The starting design is an antibody Fv that sits across the strands and loops of a DUF2249 domain-containing protein from an unclassified Methanimicrococcus. Nothing here has been tested at the bench: the structures and all effects on binding are computed.

The target: MTEQKIFVELDQNGIKSNFEIDLSKLKTAGDILKELKINEETALLFFKEKPIPFDEKMEKIIEETGIENIHDGDFRILKVIFDE

The starting Fv: VH: QVQLLESGGKLVKPGGSLRLSCAASGFNFSKSGMIWIRQAPGKGLEWISYISSSGSKTIYADSLMGRFTISRDNAKNSLYLQMNSLRTEDTAVYYCARGGIGGYGRSSDDFPKAHWGQGTLVTVSS VL: DIVMTQSPLSLPVTPGEPASISCRSSQSLEDSFGFGLLEWYLQKPGQSPQLLIYLGSFRASGVPDRFSGSGSGTDFTLKISRVEAEDAGVYYCMQIFQLPLTFGGGTKVEIK

Here is the predicted structure of the unmutated complex.
Amino acid sequence: MTEQKIFVELDQNGIKSNFEIDLSKLKTAGDILKELKINEETALLFFKEKPIPFDEKMEKIIEETGIENIHDGDFRILKVIFDE
Amino acid sequence: QVQLLESGGKLVKPGGSLRLSCAASGFNFSKSGMIWIRQAPGKGLEWISYISSSGSKTIYADSLMGRFTISRDNAKNSLYLQMNSLRTEDTAVYYCARGGIGGYGRSSDDFPKAHWGQGTLVTVSS
Amino acid sequence: DIVMTQSPLSLPVTPGEPASISCRSSQSLEDSFGFGLLEWYLQKPGQSPQLLIYLGSFRASGVPDRFSGSGSGTDFTLKISRVEAEDAGVYYCMQIFQLPLTFGGGTKVEIK
């Protein structure tokens, strides 16, 4: 069975990082933050440059967009304040 | 739902001290940085202090000249502002607020409202 | 510290007409994704400030679509396409790019 991945860009205090996440681990968009161990109280999540709520279903995003139309950098996390 | 309730504002004489409290609910307080903002009567908004989620990092506006101390008790979901050597120019409504943007993305139902309290009035006068 | 400069300081408007408020920062507020790290607030008389726009251009929940934010870098604009009586109050921009957080001086919108 072919495992599907998504790529997530993170901006933390102006520093970009990139991560790969197994799509099978994600039920909601907020699960991206949990997989990356990011404090959800300090972060925004974007899909195709639009902020999305953490409870948005990943199934809905994939169904409405089509998996073939989801590209690297479509999921982005902005973390503004370095806390600690 | 997010709620922030300031208390402790009252009339004090110059040179006096006062401690403000802010009770927080509806979010993970221990993971959020917090701020105090004030507004003198008929004036604009002034940020005065920040405290990190653990309390390990604090930052103050230079205008305070070391007279105020921000603190928090994460077990009680409470934020505090200790104000010493009060002056008439410290007369203002004091607001607590969440520091950061994390609340904007939590849920479509609570996305986003202003995460400021309704304020508490401090009057410094003879 | 990042200095935020608002103009105009006072803006009398006829109901139904557009209004535009400018906010300029002393340094770029753009993050690496190109978002402006700036918020717009409205403070109605006797109330605490309420969030209108976040990240330069996104409307907060419950904010009417006659409000729009735009701009990038150091120049940001709040527009009201057709001003209504309940829009009266003082508008503030605030940068969230770095600590200390700083505000513009405010723009008082009055309905003529």

Binder residues carry H: or L: for the heavy or light chain, and target residues have no prefix. Numbering runs sequentially along each chain.

The heavy chain meets the target's acidic loops, with H:Arg98 and H:Arg106 forming salt bridges to Glu41. Both chains cover a hydrophobic patch made of Leu44, Phe46, Pro51, Leu78 and Val80, while light-chain CDR1 reaches toward Asp11. Each round mutates the best design so far, called the reference, and is compared with it.

L:Ile96, in CDR3, only grazes Val80. Would L:Ile96Val compromise the binder's hold? Unlikely; the predicted hold stays about the same. Valine brushes Val80 and Phe82, so the missing methyl group probably contributed little.

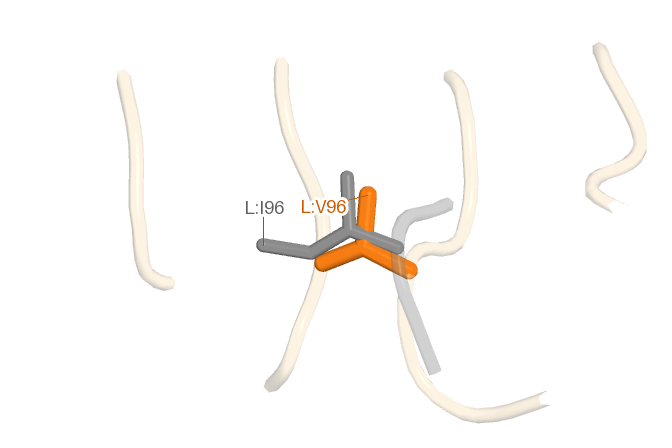
L:Ile96Val, with no target residue near enough to draw; close-ups show old side chains in gray, new ones in orange and target residues in blue. In every panel, a dashed line is a polar contact in that particular model; a bond that most other predictions lack is treated as absent in the text.

In CDR2, H:Ser54 hydrogen-bonds to Glu84, and in CDR3, H:Ser108 rests on Pro53. How should H:Ser54His with H:Ser108His be classified? As neutral for predicted affinity. H:His54 keeps the backbone hydrogen bond and packs against Glu84, while H:His108 finds no steady partner. Neither serine side chain looks essential.

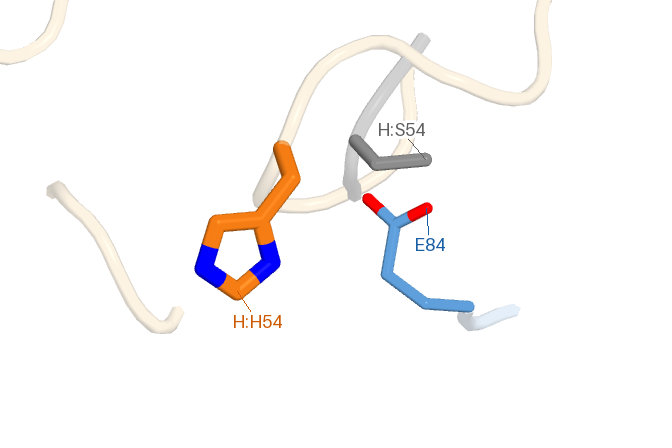
H:Ser54His beside Glu84.

Back at the light touch between L:Ile96 and Val80, is L:Ile96Leu an upgrade or a downgrade? A sideways move, by prediction. Leucine packs on Phe82, but H:Arg106 loses its backbone hydrogen bond to Phe54. Position 96 seems indifferent to the shape of its aliphatic side chain.

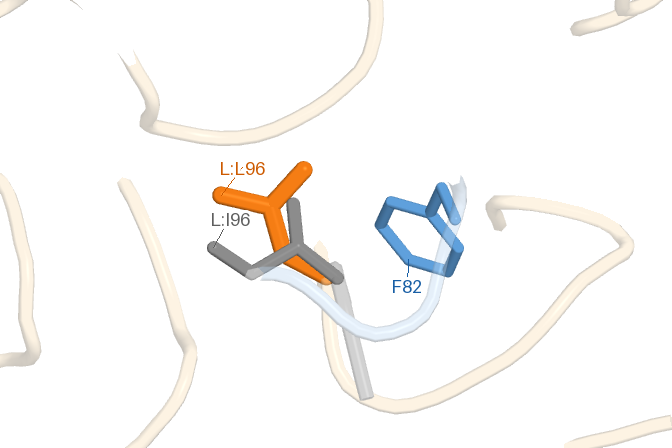
L:Ile96Leu beside Phe82.

In CDR2, H:Ser52 skims Asp83 and Glu84, and H:Lys57 skims Phe82. Do H:Ser52Lys and H:Lys57Arg improve, impair or maintain binding? They are expected to maintain it. The new lysine lies against Glu84 without a salt bridge, the arginine makes no lasting contact, and H:Ser54 stops bonding to Glu84. Positive charge near this acidic tail brings no evident reward.

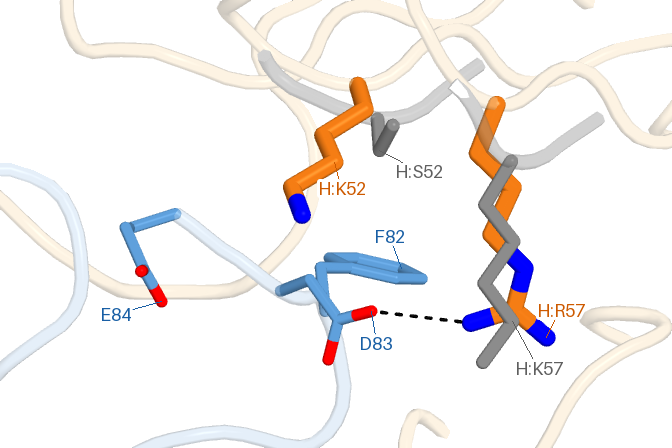
H:Ser52Lys and H:Lys57Arg with Phe82, Asp83 and Glu84.

H:Asn28, in CDR1, leans on Glu41. Would H:Asn28Arg loosen the grip? Probably not; the modelled grip hardly changes. Arginine keeps that contact and forms a salt bridge with Glu40, but H:Arg106 loses its bridge to Glu41, so gain and loss may cancel.

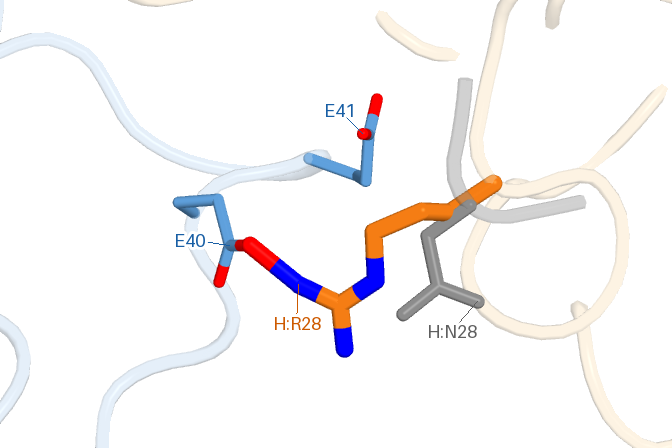
H:Asn28Arg with Glu40 and Glu41.

H:Ser52 barely reaches the acidic tail, whereas H:Ser54 hydrogen-bonds to Glu84. Is H:Ser52Gly with H:Ser54Val affinity-enhancing, affinity-reducing or neutral? It is predicted to be neutral. Glycine just brushes Asp83, valine has no stable contact, and H:Lys57 now packs on Glu84. The hydrogen bonds to this terminal residue appear dispensable, perhaps because water replaces them easily.

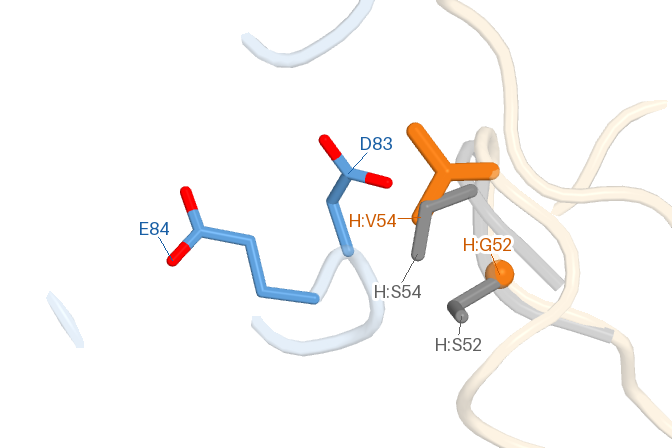
H:Ser52Gly and H:Ser54Val with Asp83 and Glu84.

H:Gly33, in CDR1, grazes Asp83, while H:Ile101, in CDR3, covers Leu44, Leu78 and Val80. Are H:Gly33His and H:Ile101Pro together a step up or down? Neither, in the model. Histidine packs on Thr42, and proline keeps Leu44 and Val80 but lets go of Leu78. One change could be offsetting the other.

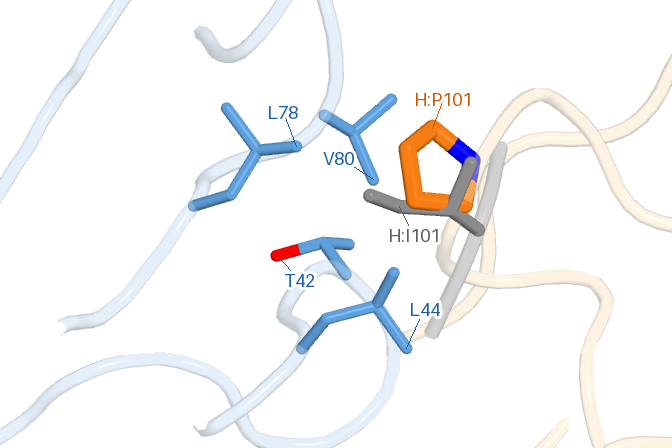
H:Ile101Pro with Thr42, Leu44, Leu78 and Val80.

H:Ser32 hardly touches Glu41, but L:Phe33, in light-chain CDR1, lies across Glu9, Asp11, Lys16 and Arg76. What do H:Ser32Thr and L:Phe33Leu do to binding? They are predicted to impair it. Threonine remains marginal, and leucine no longer reaches Lys16. A broad ring may suit this bed of long side chains better, although the mutations are not separated.

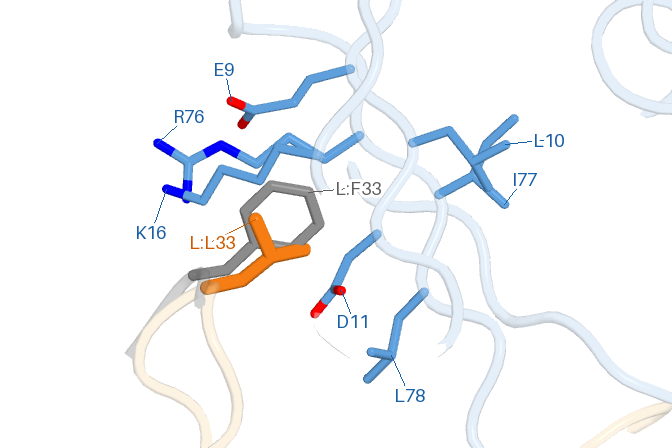
L:Phe33Leu among residues including Glu9, Asp11, Lys16 and Arg76.

Would H:Ser32Val alone, at that same faint contact with Glu41, weaken the hold? Unlikely; the computed hold is much the same. Valine skims Glu41, Thr42 and Asp83 as hydrogen bonds rearrange elsewhere. Since valine is shaped like threonine, this hints that L:Phe33Leu caused the previous drop.

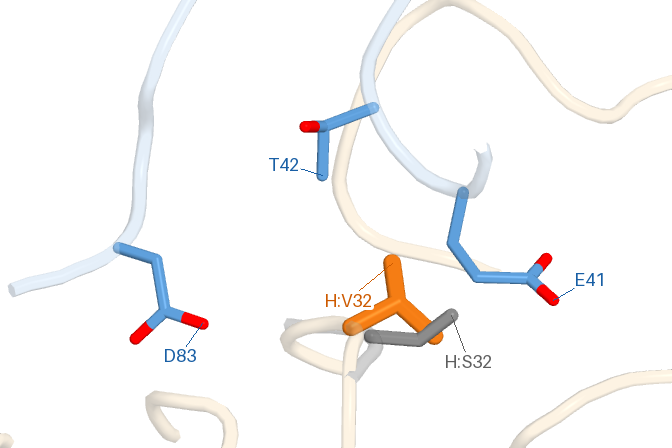
H:Ser32Val with Glu41, Thr42 and Asp83.

H:Phe27, in CDR1, brushes Glu41, and the framework residue L:Tyr54 packs on Pro51. Where does H:Phe27Ser with L:Tyr54His fall? It is affinity-reducing, by prediction. Serine has no steady contact, histidine only grazes Leu44, and H:Asn28 and H:Lys31 lose contacts with Glu41 and Asn39, respectively. The phenylalanine may have braced its loop, or the tyrosine may have covered the hydrophobic patch better.

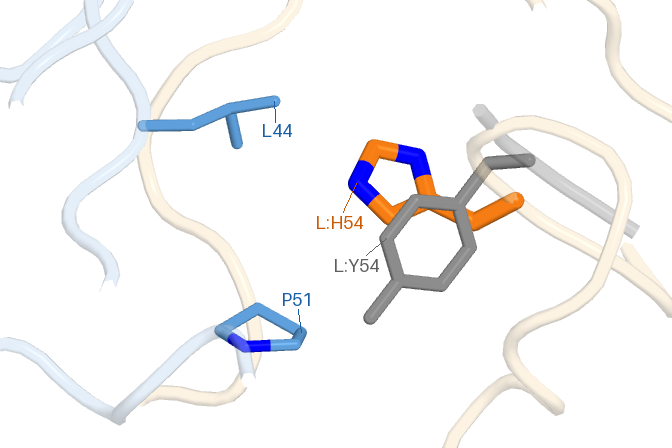
L:Tyr54His with Leu44 and Pro51.

H:Ile101 sits on Leu44, Leu78 and Val80, and L:Asp31, in CDR1, packs on Leu78 close to the similarly charged Asp11. Is H:Ile101Leu with L:Asp31Asn an upgrade or a downgrade? A predicted upgrade, and both mutations enter the reference. Leucine packs only on Val80, and asparagine lightly touches Asp11 and Leu78. With less packing than before, relief of charge repulsion is a plausible explanation, though neither mutation is tried alone.

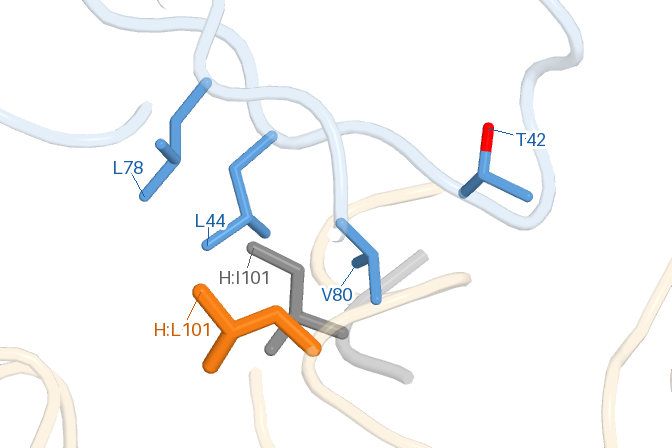
H:Ile101Leu with Thr42, Leu44, Leu78 and Val80.

The new H:Leu101 rests on Val80. Does H:Leu101Met improve, impair or maintain binding? It likely maintains it, the model says. Methionine makes the same contact, suggesting that hydrophobic character matters more here than exact shape.

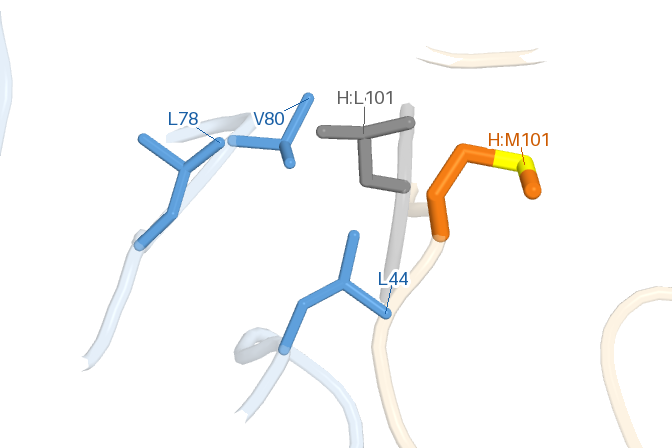
H:Leu101Met with Leu44, Leu78 and Val80.

L:Phe58, in CDR2, packs on Phe46 and Pro51, and L:Leu101, in light-chain CDR3, packs on Phe82. Would L:Phe58Asn and L:Leu101Phe compromise the hold? Yes, they are predicted to. Asparagine leaves Phe46 and barely reaches Pro51, while the new phenylalanine stays on Phe82. L:Leu55 also loses Leu78, and H:Gly105 its backbone bond to Phe54. A small polar group is probably poor cover for this patch, but either mutation could contribute.

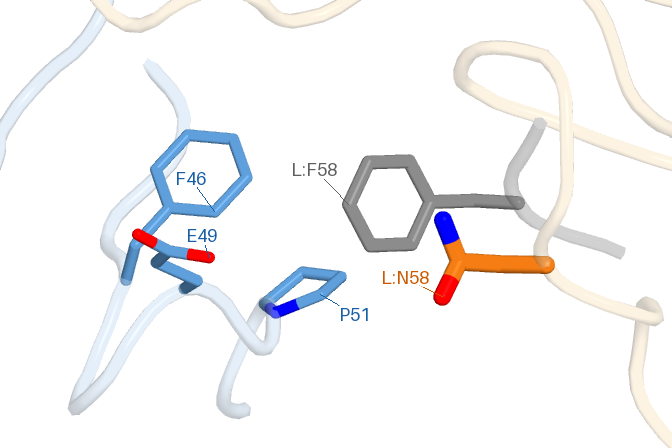
L:Phe58Asn with Phe46, Glu49 and Pro51.

H:Ser107, in CDR3, skims Pro53 and Asp55, and L:Leu101 lies on Phe82. How does H:Ser107Pro with L:Leu101Met rate? Neutral for computed affinity. Proline packs on Asp55 and methionine keeps Phe82, so a flexible, leucine-sized side chain seems acceptable there.

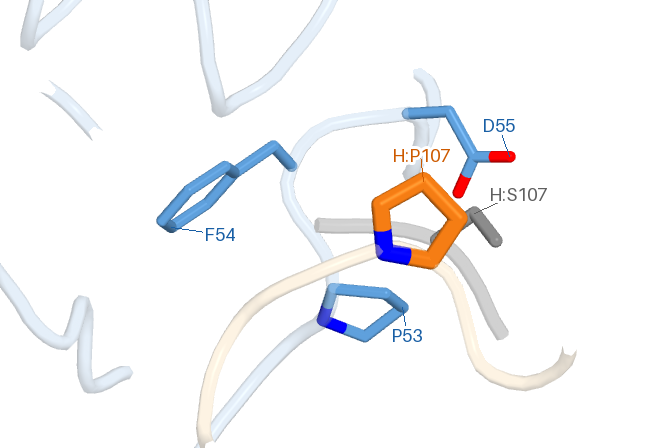
H:Ser107Pro with Pro53, Phe54 and Asp55.

L:Leu55, in CDR2, nestles among Leu44, Phe46 and Leu78. Is L:Leu55Phe a step up or down? A step down in predicted binding. Phenylalanine touches the same residues, so the contacts do not explain the loss. The larger, rigid ring may fit awkwardly in a space that leucine already fills.

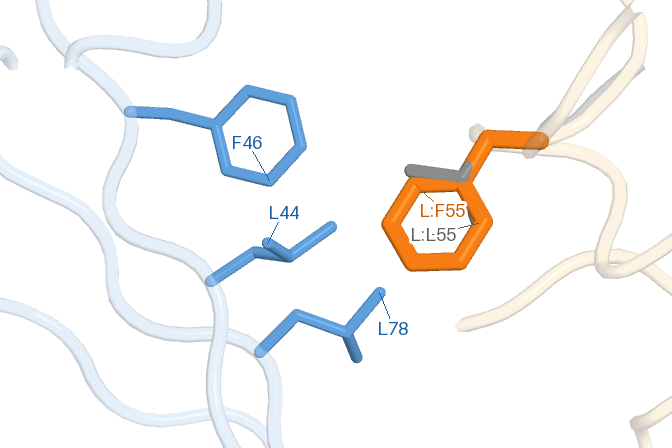
L:Leu55Phe with Leu44, Phe46 and Leu78.

In light-chain CDR3, L:Gln98 grazes Phe82 and L:Leu101 packs against it. What becomes of binding with L:Gln98Phe and L:Leu101Phe? It is expected to suffer. The rings meet Ile81 and Phe82, respectively, but the contact of L:Leu55 with Leu78 and the bond from H:Gly105 to Phe54 disappear again. Both variants containing L:Leu101Phe share these losses, which suggests, without proving, that its bulk shifts the binder.

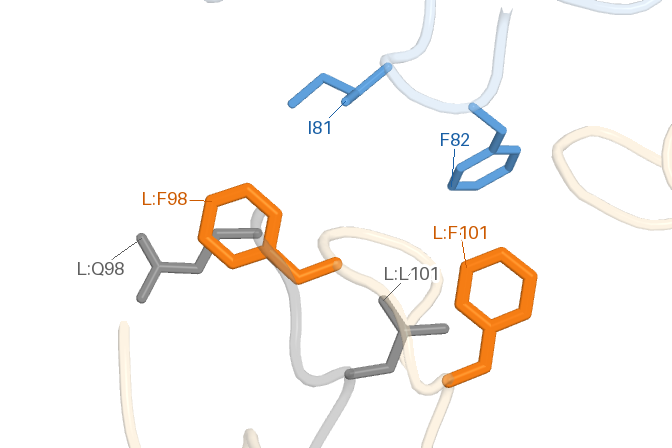
L:Gln98Phe and L:Leu101Phe with Ile81 and Phe82.

H:Gly33 has no steady target contact in the current reference. Would H:Gly33Glu weaken the hold? Unlikely; the predicted hold tightens, and this becomes the reference. Glutamate packs on Ile81 and Phe82 and hydrogen-bonds to the backbone of Phe82 and Asp83. H:Lys57 also gains a bond to the Phe82 backbone, while H:Tyr50 loses one and H:Ser52 moves from Glu84 to Asp83. An acid beside an acidic tail seems surprising, but a carboxylate can accept hydrogen bonds from backbone NH groups. The earlier histidine, tried alongside another mutation, packed on Thr42 instead.

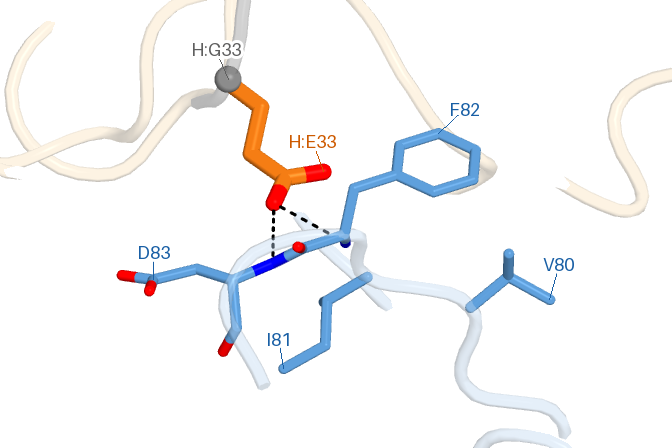
H:Gly33Glu with Val80, Ile81, Phe82 and Asp83.

H:Gly105, in CDR3, bonds backbone to backbone with Phe54, and L:Ile96 brushes Val80 and Phe82. Is H:Gly105Ser with L:Ile96Met enhancing, reducing or neutral? Neutral for predicted affinity, so the reference stays. Serine gives up the bond, methionine packs on Val80 and Ile81, and H:Glu33 comes close to the negative charge of Asp83. The extra packing may balance those costs.

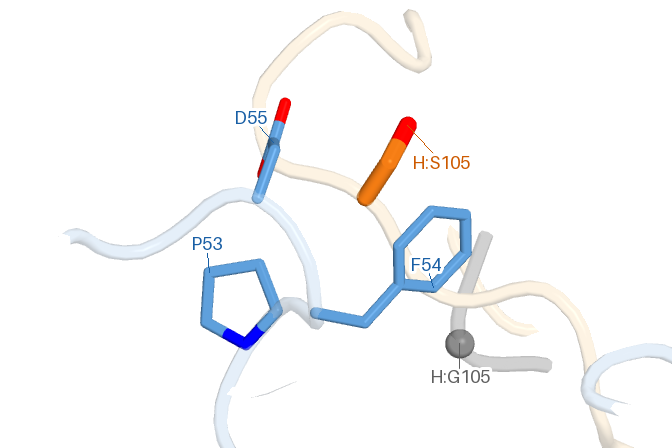
H:Gly105Ser with Pro53, Phe54 and Asp55, the old binder laid onto the new pose.

The best design overall carries H:Gly33Glu, H:Ile101Leu and L:Asp31Asn. Its predicted binding is far better than that of the start, with moderate confidence in the modelled interface.

Its sequence: VH: QVQLLESGGKLVKPGGSLRLSCAASGFNFSKSEMIWIRQAPGKGLEWISYISSSGSKTIYADSLMGRFTISRDNAKNSLYLQMNSLRTEDTAVYYCARGGLGGYGRSSDDFPKAHWGQGTLVTVSS VL: DIVMTQSPLSLPVTPGEPASISCRSSQSLENSFGFGLLEWYLQKPGQSPQLLIYLGSFRASGVPDRFSGSGSGTDFTLKISRVEAEDAGVYYCMQIFQLPLTFGGGTKVEIK

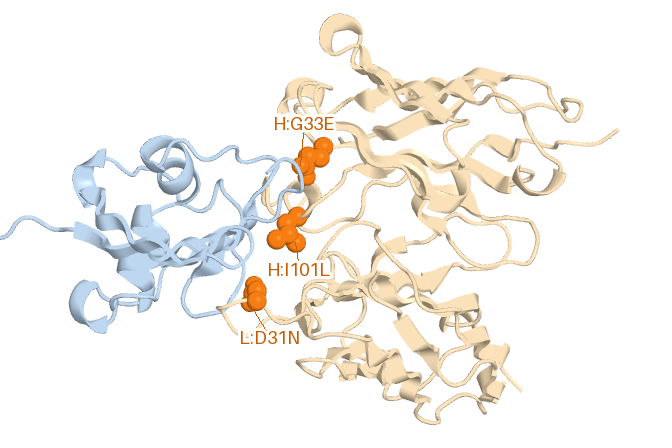
The whole final complex, with the target in pale blue, the binder in pale orange and the side chains that differ from the start as orange spheres.

For this target, the predictions favor well-fitted cover over the hydrophobic patch: leucine at L:55, a hydrophobic residue such as leucine or methionine at H:101, and probably aromatic rings at L:54 and L:58. Beside Asp11, they favor a neutral L:31 and a broad ring at L:33, though these lessons come from paired mutations. Around Phe82, they favor leucine or methionine at L:101 and, most clearly, glutamate at H:33 to grip the target's backbone. H:Arg98, H:Arg106 and H:Lys31 supply positive charge for Glu40 and Glu41, though none is mutated here.

The changes to avoid, by prediction, are phenylalanine at L:55, probably the same at L:101, and trading away aromatic residues, including H:Phe27. Further positive charge near the acidic loops and aliphatic swaps at L:96 offer little computed benefit.